The target is a DUF4936 domain-containing protein from Burkholderiales.

Target sequence: MSDDFAALTATLPRSLFVYYRVPLAHQAAAREAINEIQQRLHEEHPGLTTRLMQRADTLEGSPEATWMEVYEHPNGVNAACEARLRDLADALPQGLIGARHVETFCPMASGL

Starting nanobody, numbered sequentially along the chain: EVQLVESGGGLVQAGGSLRLSCVASGITLGDKLTAWYRQPPGNERDWVATIIKKYTFYADSVKGRFTVSRDNAKNTLYLQMNSLEPEDTATYYCWDLWHRIWGQGTLVTVSS

Every structure and binding outcome here is a computed prediction, not a laboratory measurement.

The binder's CDR3 rests Leu97 against the target's Leu88, and Trp98 against its Glu36, Gln39, Arg40 and Glu43. Would you expect L97H+W98S to help it engage the target? No, engagement is predicted to be far weaker, and no reliable binding pose emerges. Losing two hydrophobic side chains probably strips away much of the contact surface, though their separate costs are unknown.

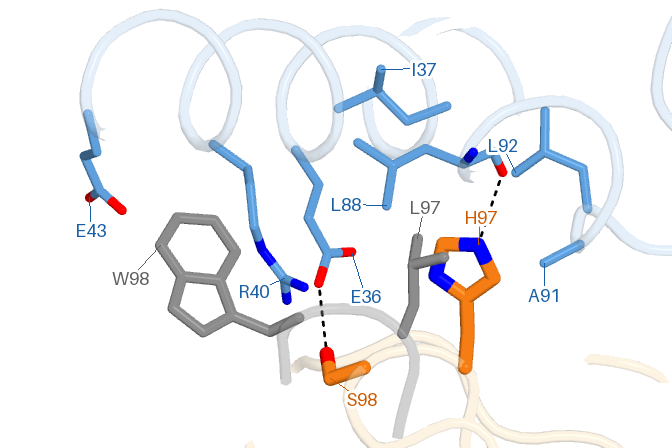
L97H+W98S near target Glu36, Arg40 and Leu88, with old side chains in gray, new ones in orange and target residues in blue throughout the close-ups. Throughout, dashed lines are the polar contacts of just the one model drawn; only those that persist from model to model count as bonds in the text.

Does W98Y, changing only the ring that covers the target's Glu36, Gln39, Arg40 and Glu43, at least match the starting binder? Yes, and it is predicted to surpass it. Tyr98 keeps those neighbours and adds hydrogen bonds to Glu43 and, through its backbone, to Arg40. A ring tipped with a hydroxyl likely suits this charged stretch of helix. This candidate becomes the working design.

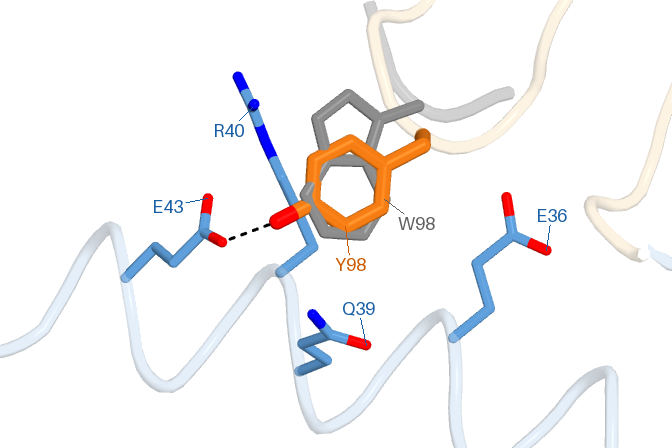
W98Y beside target Glu36, Gln39, Arg40 and Glu43.

The binder's Leu97 now touches the target's Glu36 and Leu88. What does L97F do to complex formation? It is predicted to disfavour it strongly, leaving no dependable pose. The contacts don't explain why this hydrophobic swap costs so much.

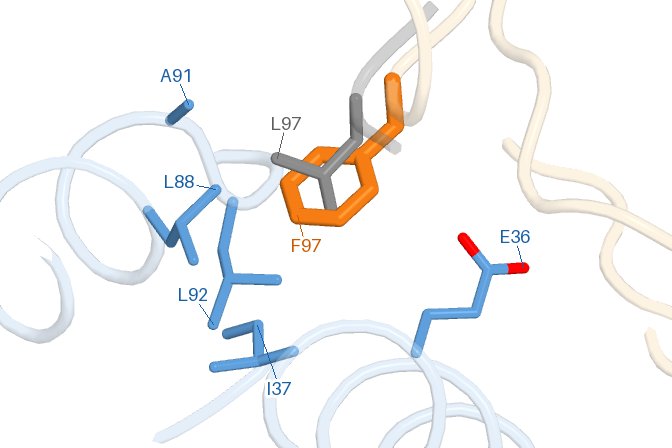
L97F among target Glu36, Ile37, Leu88, Ala91 and Leu92.

In CDR2, the binder's Thr50 lies against the target's Pro93, while Leu97 still meets Glu36 and Leu88. Does T50F+L97W damage binding? It does; predicted binding suffers. Phe50 adds the target's Leu96, and Trp97 adds Ile37, Ala91 and a hydrogen bond to the Leu88 backbone. But the binder's Ile52 loses Pro93 and Leu96, and its Phe57 loses Pro93. The larger rings may gain contacts by displacing their neighbours.

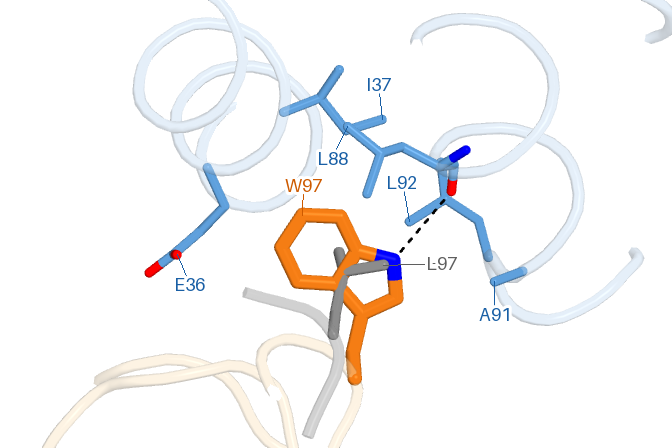
L97W among target Glu36, Ile37, Leu88, Ala91 and Leu92.

The binder's Phe57 spans the target's His26, Ala29, Pro93 and Leu96. Does F57L favour or disfavour binding? It heavily disfavours it in the prediction. Leu57 keeps only His26 and Leu96, and the binder's Ile52 again loses Pro93 and Leu96. A broad, flat ring seems to bridge these two parts of the target better than leucine can.

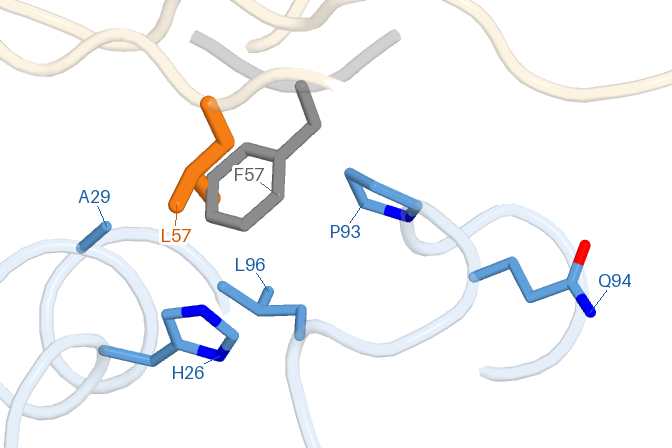
F57L near target His26, Ala29, Pro93 and Leu96.

Ile52 of the working design touches the target's Glu32, Pro93 and Leu96. Would you expect I52V to help engagement? Yes, it is predicted to help. Val52 sits against Ala29 and Glu32, the binder's Lys53 gains Ala28 and Ala29, and its Tyr55 leaves Ala28 and hydrogen-bonds to the Ala25 backbone. Trimming one carbon may let CDR2 settle more snugly on this alanine-rich surface. The mutation joins W98Y in the working design.

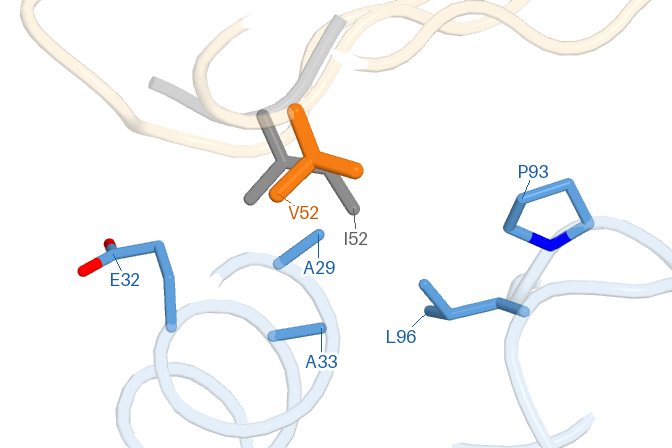
I52V near target Ala29, Glu32, Ala33, Pro93 and Leu96.

The binder's Asp31, in CDR1, only grazes the target's Glu32, while Tyr55 bonds to the Ala25 backbone and lies along Ala25, His26 and Ala29. Is D31R+Y55R at least as good as the working design? No, it is predicted to fall far short, with no trustworthy pose. A flexible, charged arginine may be a poor substitute for the ring at 55, although Arg31 could share the blame.

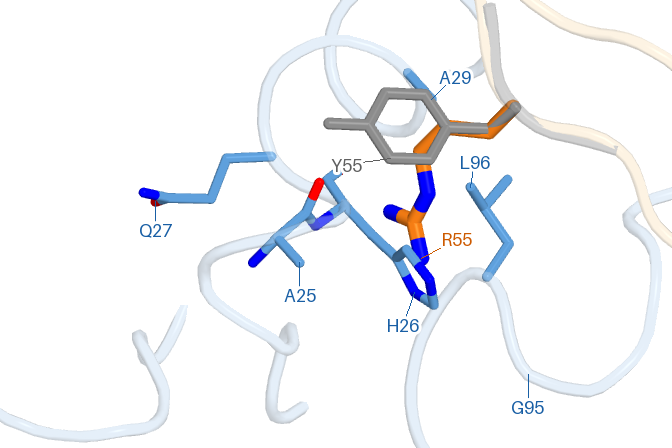
Y55R overlaid on the earlier design's pose, near target Ala25, His26 and Ala29.

Alongside Tyr55 and its contacts with the target's Ala25, His26 and Ala29, the binder's Phe57 now covers His26, Pro93, Gly95 and Leu96. How does Y55I+F57L affect complex formation? It is predicted to be strongly disfavoured, and the binder finds no convincing position. F57L was already costly alone, and isoleucine cannot make the tyrosine's side-chain hydrogen bond.

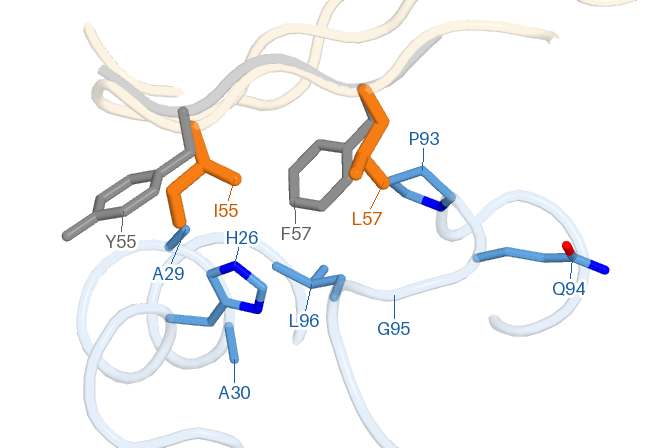
Y55I+F57L overlaid on the earlier design's pose, near target His26, Ala29, Pro93 and Leu96.

The binder's Tyr98 lies over the target's Glu36, Gln39 and Arg40 and bonds to Glu43. Its Arg100 touches Leu88 and forms a salt bridge with Asp87, close to the like-charged Arg84. Does Y98T+R100E damage binding? It does; modelled binding suffers badly, and the pose becomes uncertain. Threonine lacks the ring's reach, and glutamate could repel Asp87, so either mutation might be responsible.

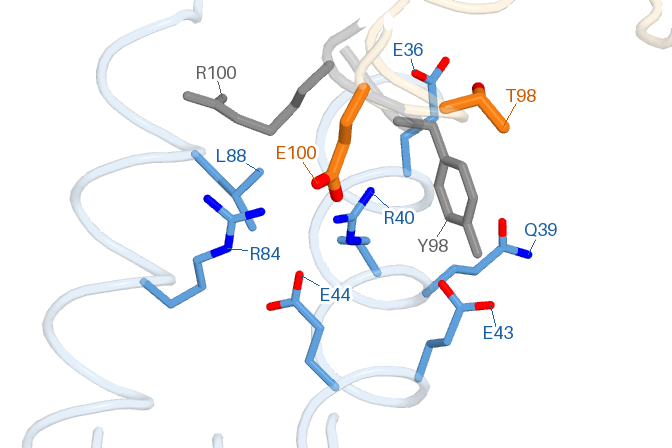
Y98T+R100E overlaid on the earlier design's pose, near target Arg40, Glu43, Arg84 and Leu88.

The binder's His99 just brushes the target's Arg40. Does H99A favour or disfavour binding? It is predicted to disfavour it sharply, without a reliable pose. So light a contact doesn't explain the loss; perhaps the histidine helps shape CDR3.

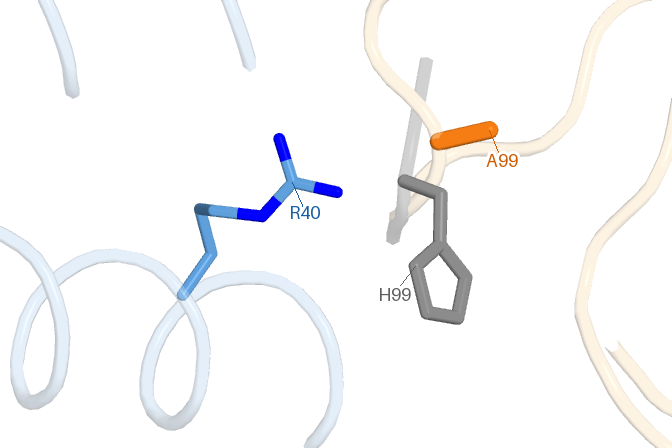
H99A beside target Arg40.

Leu33 of the binder hydrogen-bonds to the target's Glu36 through its backbone. Would you expect L33I to help engagement? No, it should hinder engagement greatly, and the prediction settles on no clear pose. Isoleucine has the same backbone groups, so the leucine's shape may matter for holding that bond in place.

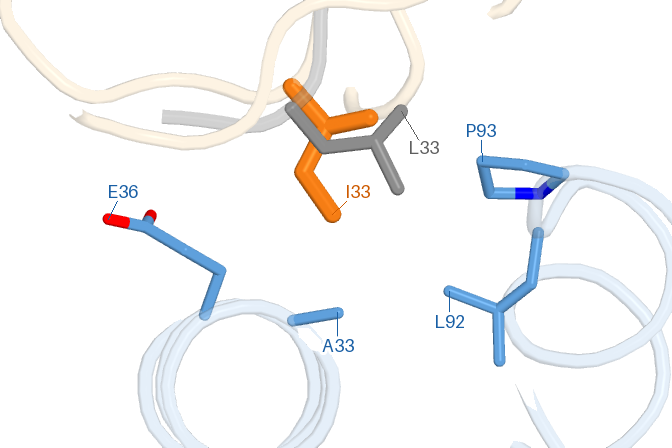
L33I near target Ala33, Glu36, Leu92 and Pro93.

The binder's Tyr55 contacts the target's Ala25, His26 and Ala29 and bonds to the Ala25 backbone. Does Y55F measure up to the working design? No, its predicted binding falls far short, with no dependable pose. Only the hydroxyl is removed, which suggests that its hydrogen bond is an important anchor.

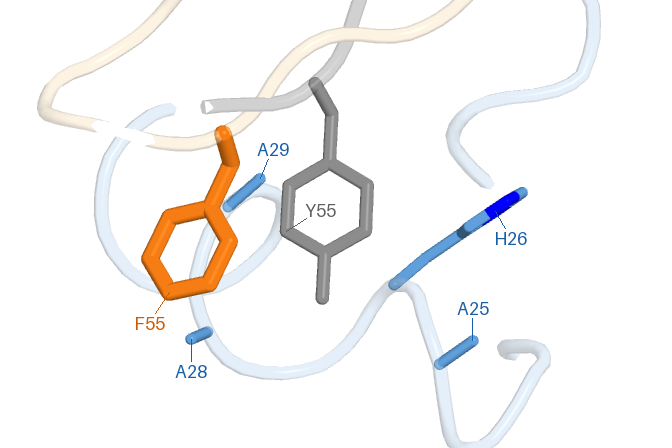
Y55F beside target Ala25, His26, Ala28 and Ala29.

The binder's Val52 and Lys53 both meet the target's Ala29 and Glu32, and Lys53 also reaches Ala28. What does V52P+K53N do to complex formation? It is predicted to disfavour it severely, leaving the binder's placement unresolved. Proline restricts the backbone and may distort CDR2, but its effect can't be separated from the asparagine's.

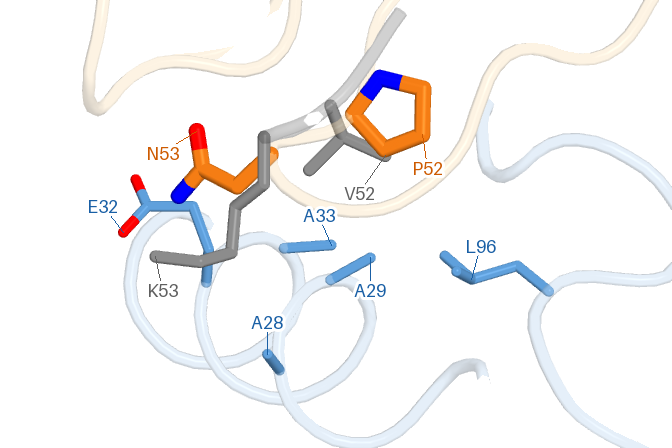
V52P+K53N overlaid on the earlier design's pose, near target Ala28, Ala29 and Glu32.

Val52 holds the binder against the target's Ala29 and Glu32, and Tyr98 against Glu36, Gln39, Arg40 and Glu43. Does V52A+Y98H damage binding? It does; predicted binding drops steeply, and no credible pose appears. Alanine may be too small to fill the valine's space, or histidine too short to replace tyrosine at Glu43.

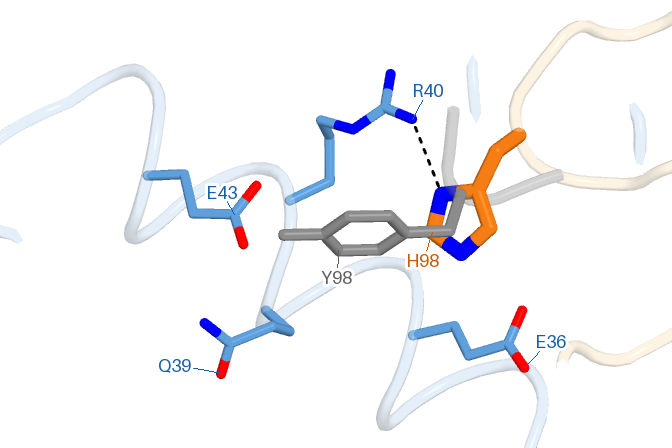
Y98H beside target Glu36, Gln39, Arg40 and Glu43.

The binder's Lys53 touches the target's Ala28, Ala29 and Glu32, while Arg100 contacts Leu88 and pairs with Asp87 near Arg84. Does K53A+R100Q favour or disfavour binding? It is predicted to favour it. Ala53 only skims Ala29, and Gln100 keeps Leu88 while trading the salt bridge for a hydrogen bond to Arg84. Relief of charge repulsion is a plausible reason, though neither mutation was tried alone. Both enter the working design.

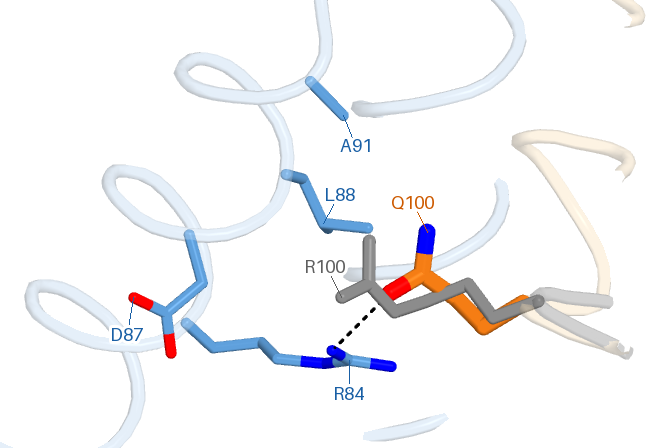
R100Q near target Arg84, Asp87, Leu88 and Ala91.

The binder's Lys32 rests on the target's Glu36, and Leu97 now on Ile37. Would you expect K32R+L97F to help engagement? No, predicted engagement is about the same. Phe97 spreads across Glu36, Ile37, Leu88, Ala91 and Leu92, but Arg32 only brushes Glu32 and Glu36, and the binder's Gln100 loses Arg84 and Leu88. Gains and losses may cancel. Since L97F fared much worse earlier, its effect appears to depend on the surrounding sequence. The working design stays as it is.

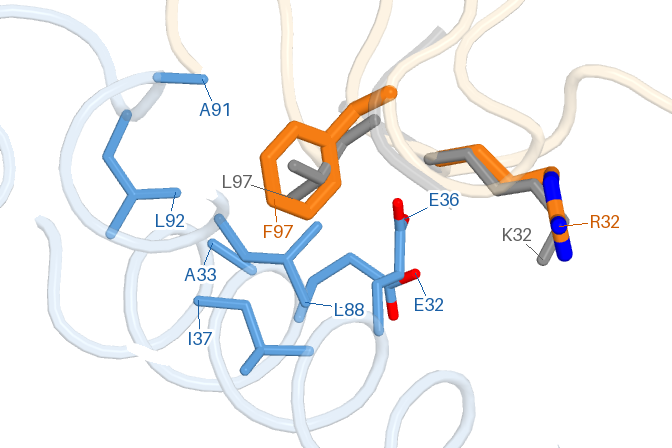
K32R+L97F near target Glu32, Glu36, Ile37, Leu88 and Leu92.

The binder's Leu33 still makes its backbone hydrogen bond to the target's Glu36. Does L33W at least equal the working design? No, it is predicted to fall far below it, with no reliable pose. As with isoleucine, a differently shaped side chain may unsettle the backbone here.

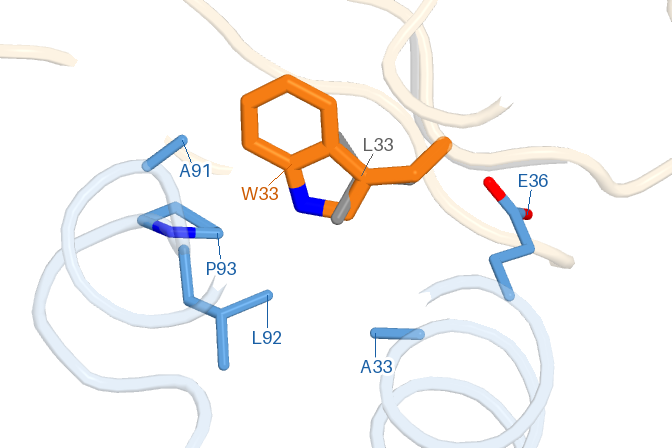
L33W overlaid on the earlier design's pose, near target Ala33, Glu36, Leu92 and Pro93.

The best design overall carries I52V+K53A+W98Y+R100Q. It is predicted to bind far better than the starting nanobody, and its interface is modelled with confidence.

Final sequence: EVQLVESGGGLVQAGGSLRLSCVASGITLGDKLTAWYRQPPGNERDWVATIVAKYTFYADSVKGRFTVSRDNAKNTLYLQMNSLEPEDTATYYCWDLYHQIWGQGTLVTVSS

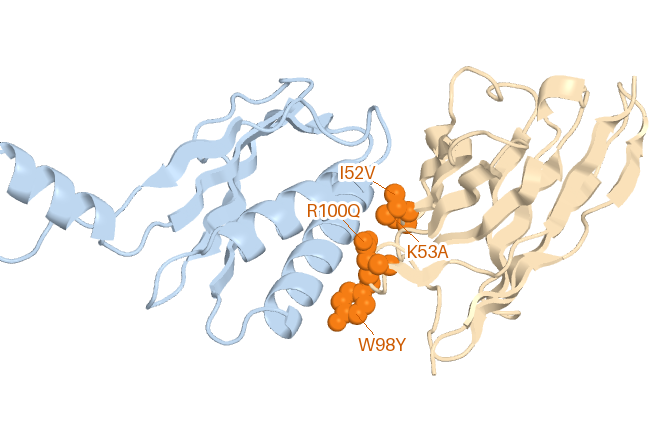
The final complex, with the target in pale blue, the binder in pale orange and the side chains that differ from the start as orange spheres.

What does this target want from a binder? Along the target helix carrying Glu36 to Glu43, the predictions favour tyrosine at binder position 98, for its ring and its hydrogen bond, and leucine at 33, whose backbone bonds to Glu36. In CDR2 they favour a compact valine at 52 against the target's Ala29 and Glu32, tyrosine at 55 to reach the Ala25 backbone, and phenylalanine at 57 between His26 and the Pro93 loop. Neutral glutamine at 100, beside the target's Arg84, is favoured in combination with alanine at 53. The binder's Trp47, Thr50, Trp95 and Leu97 complete the contact around the target's Pro93, Ala91 and Ile37.

The predictions argue against removing the hydroxyl at binder position 55 or the ring at 57, reshaping Leu33, or trimming His99, however peripheral it looks. Every candidate with a smaller residue than tyrosine at 98 also fared poorly, though always alongside another mutation. Larger rings at 97 never improved a candidate, even when they touched more of the target.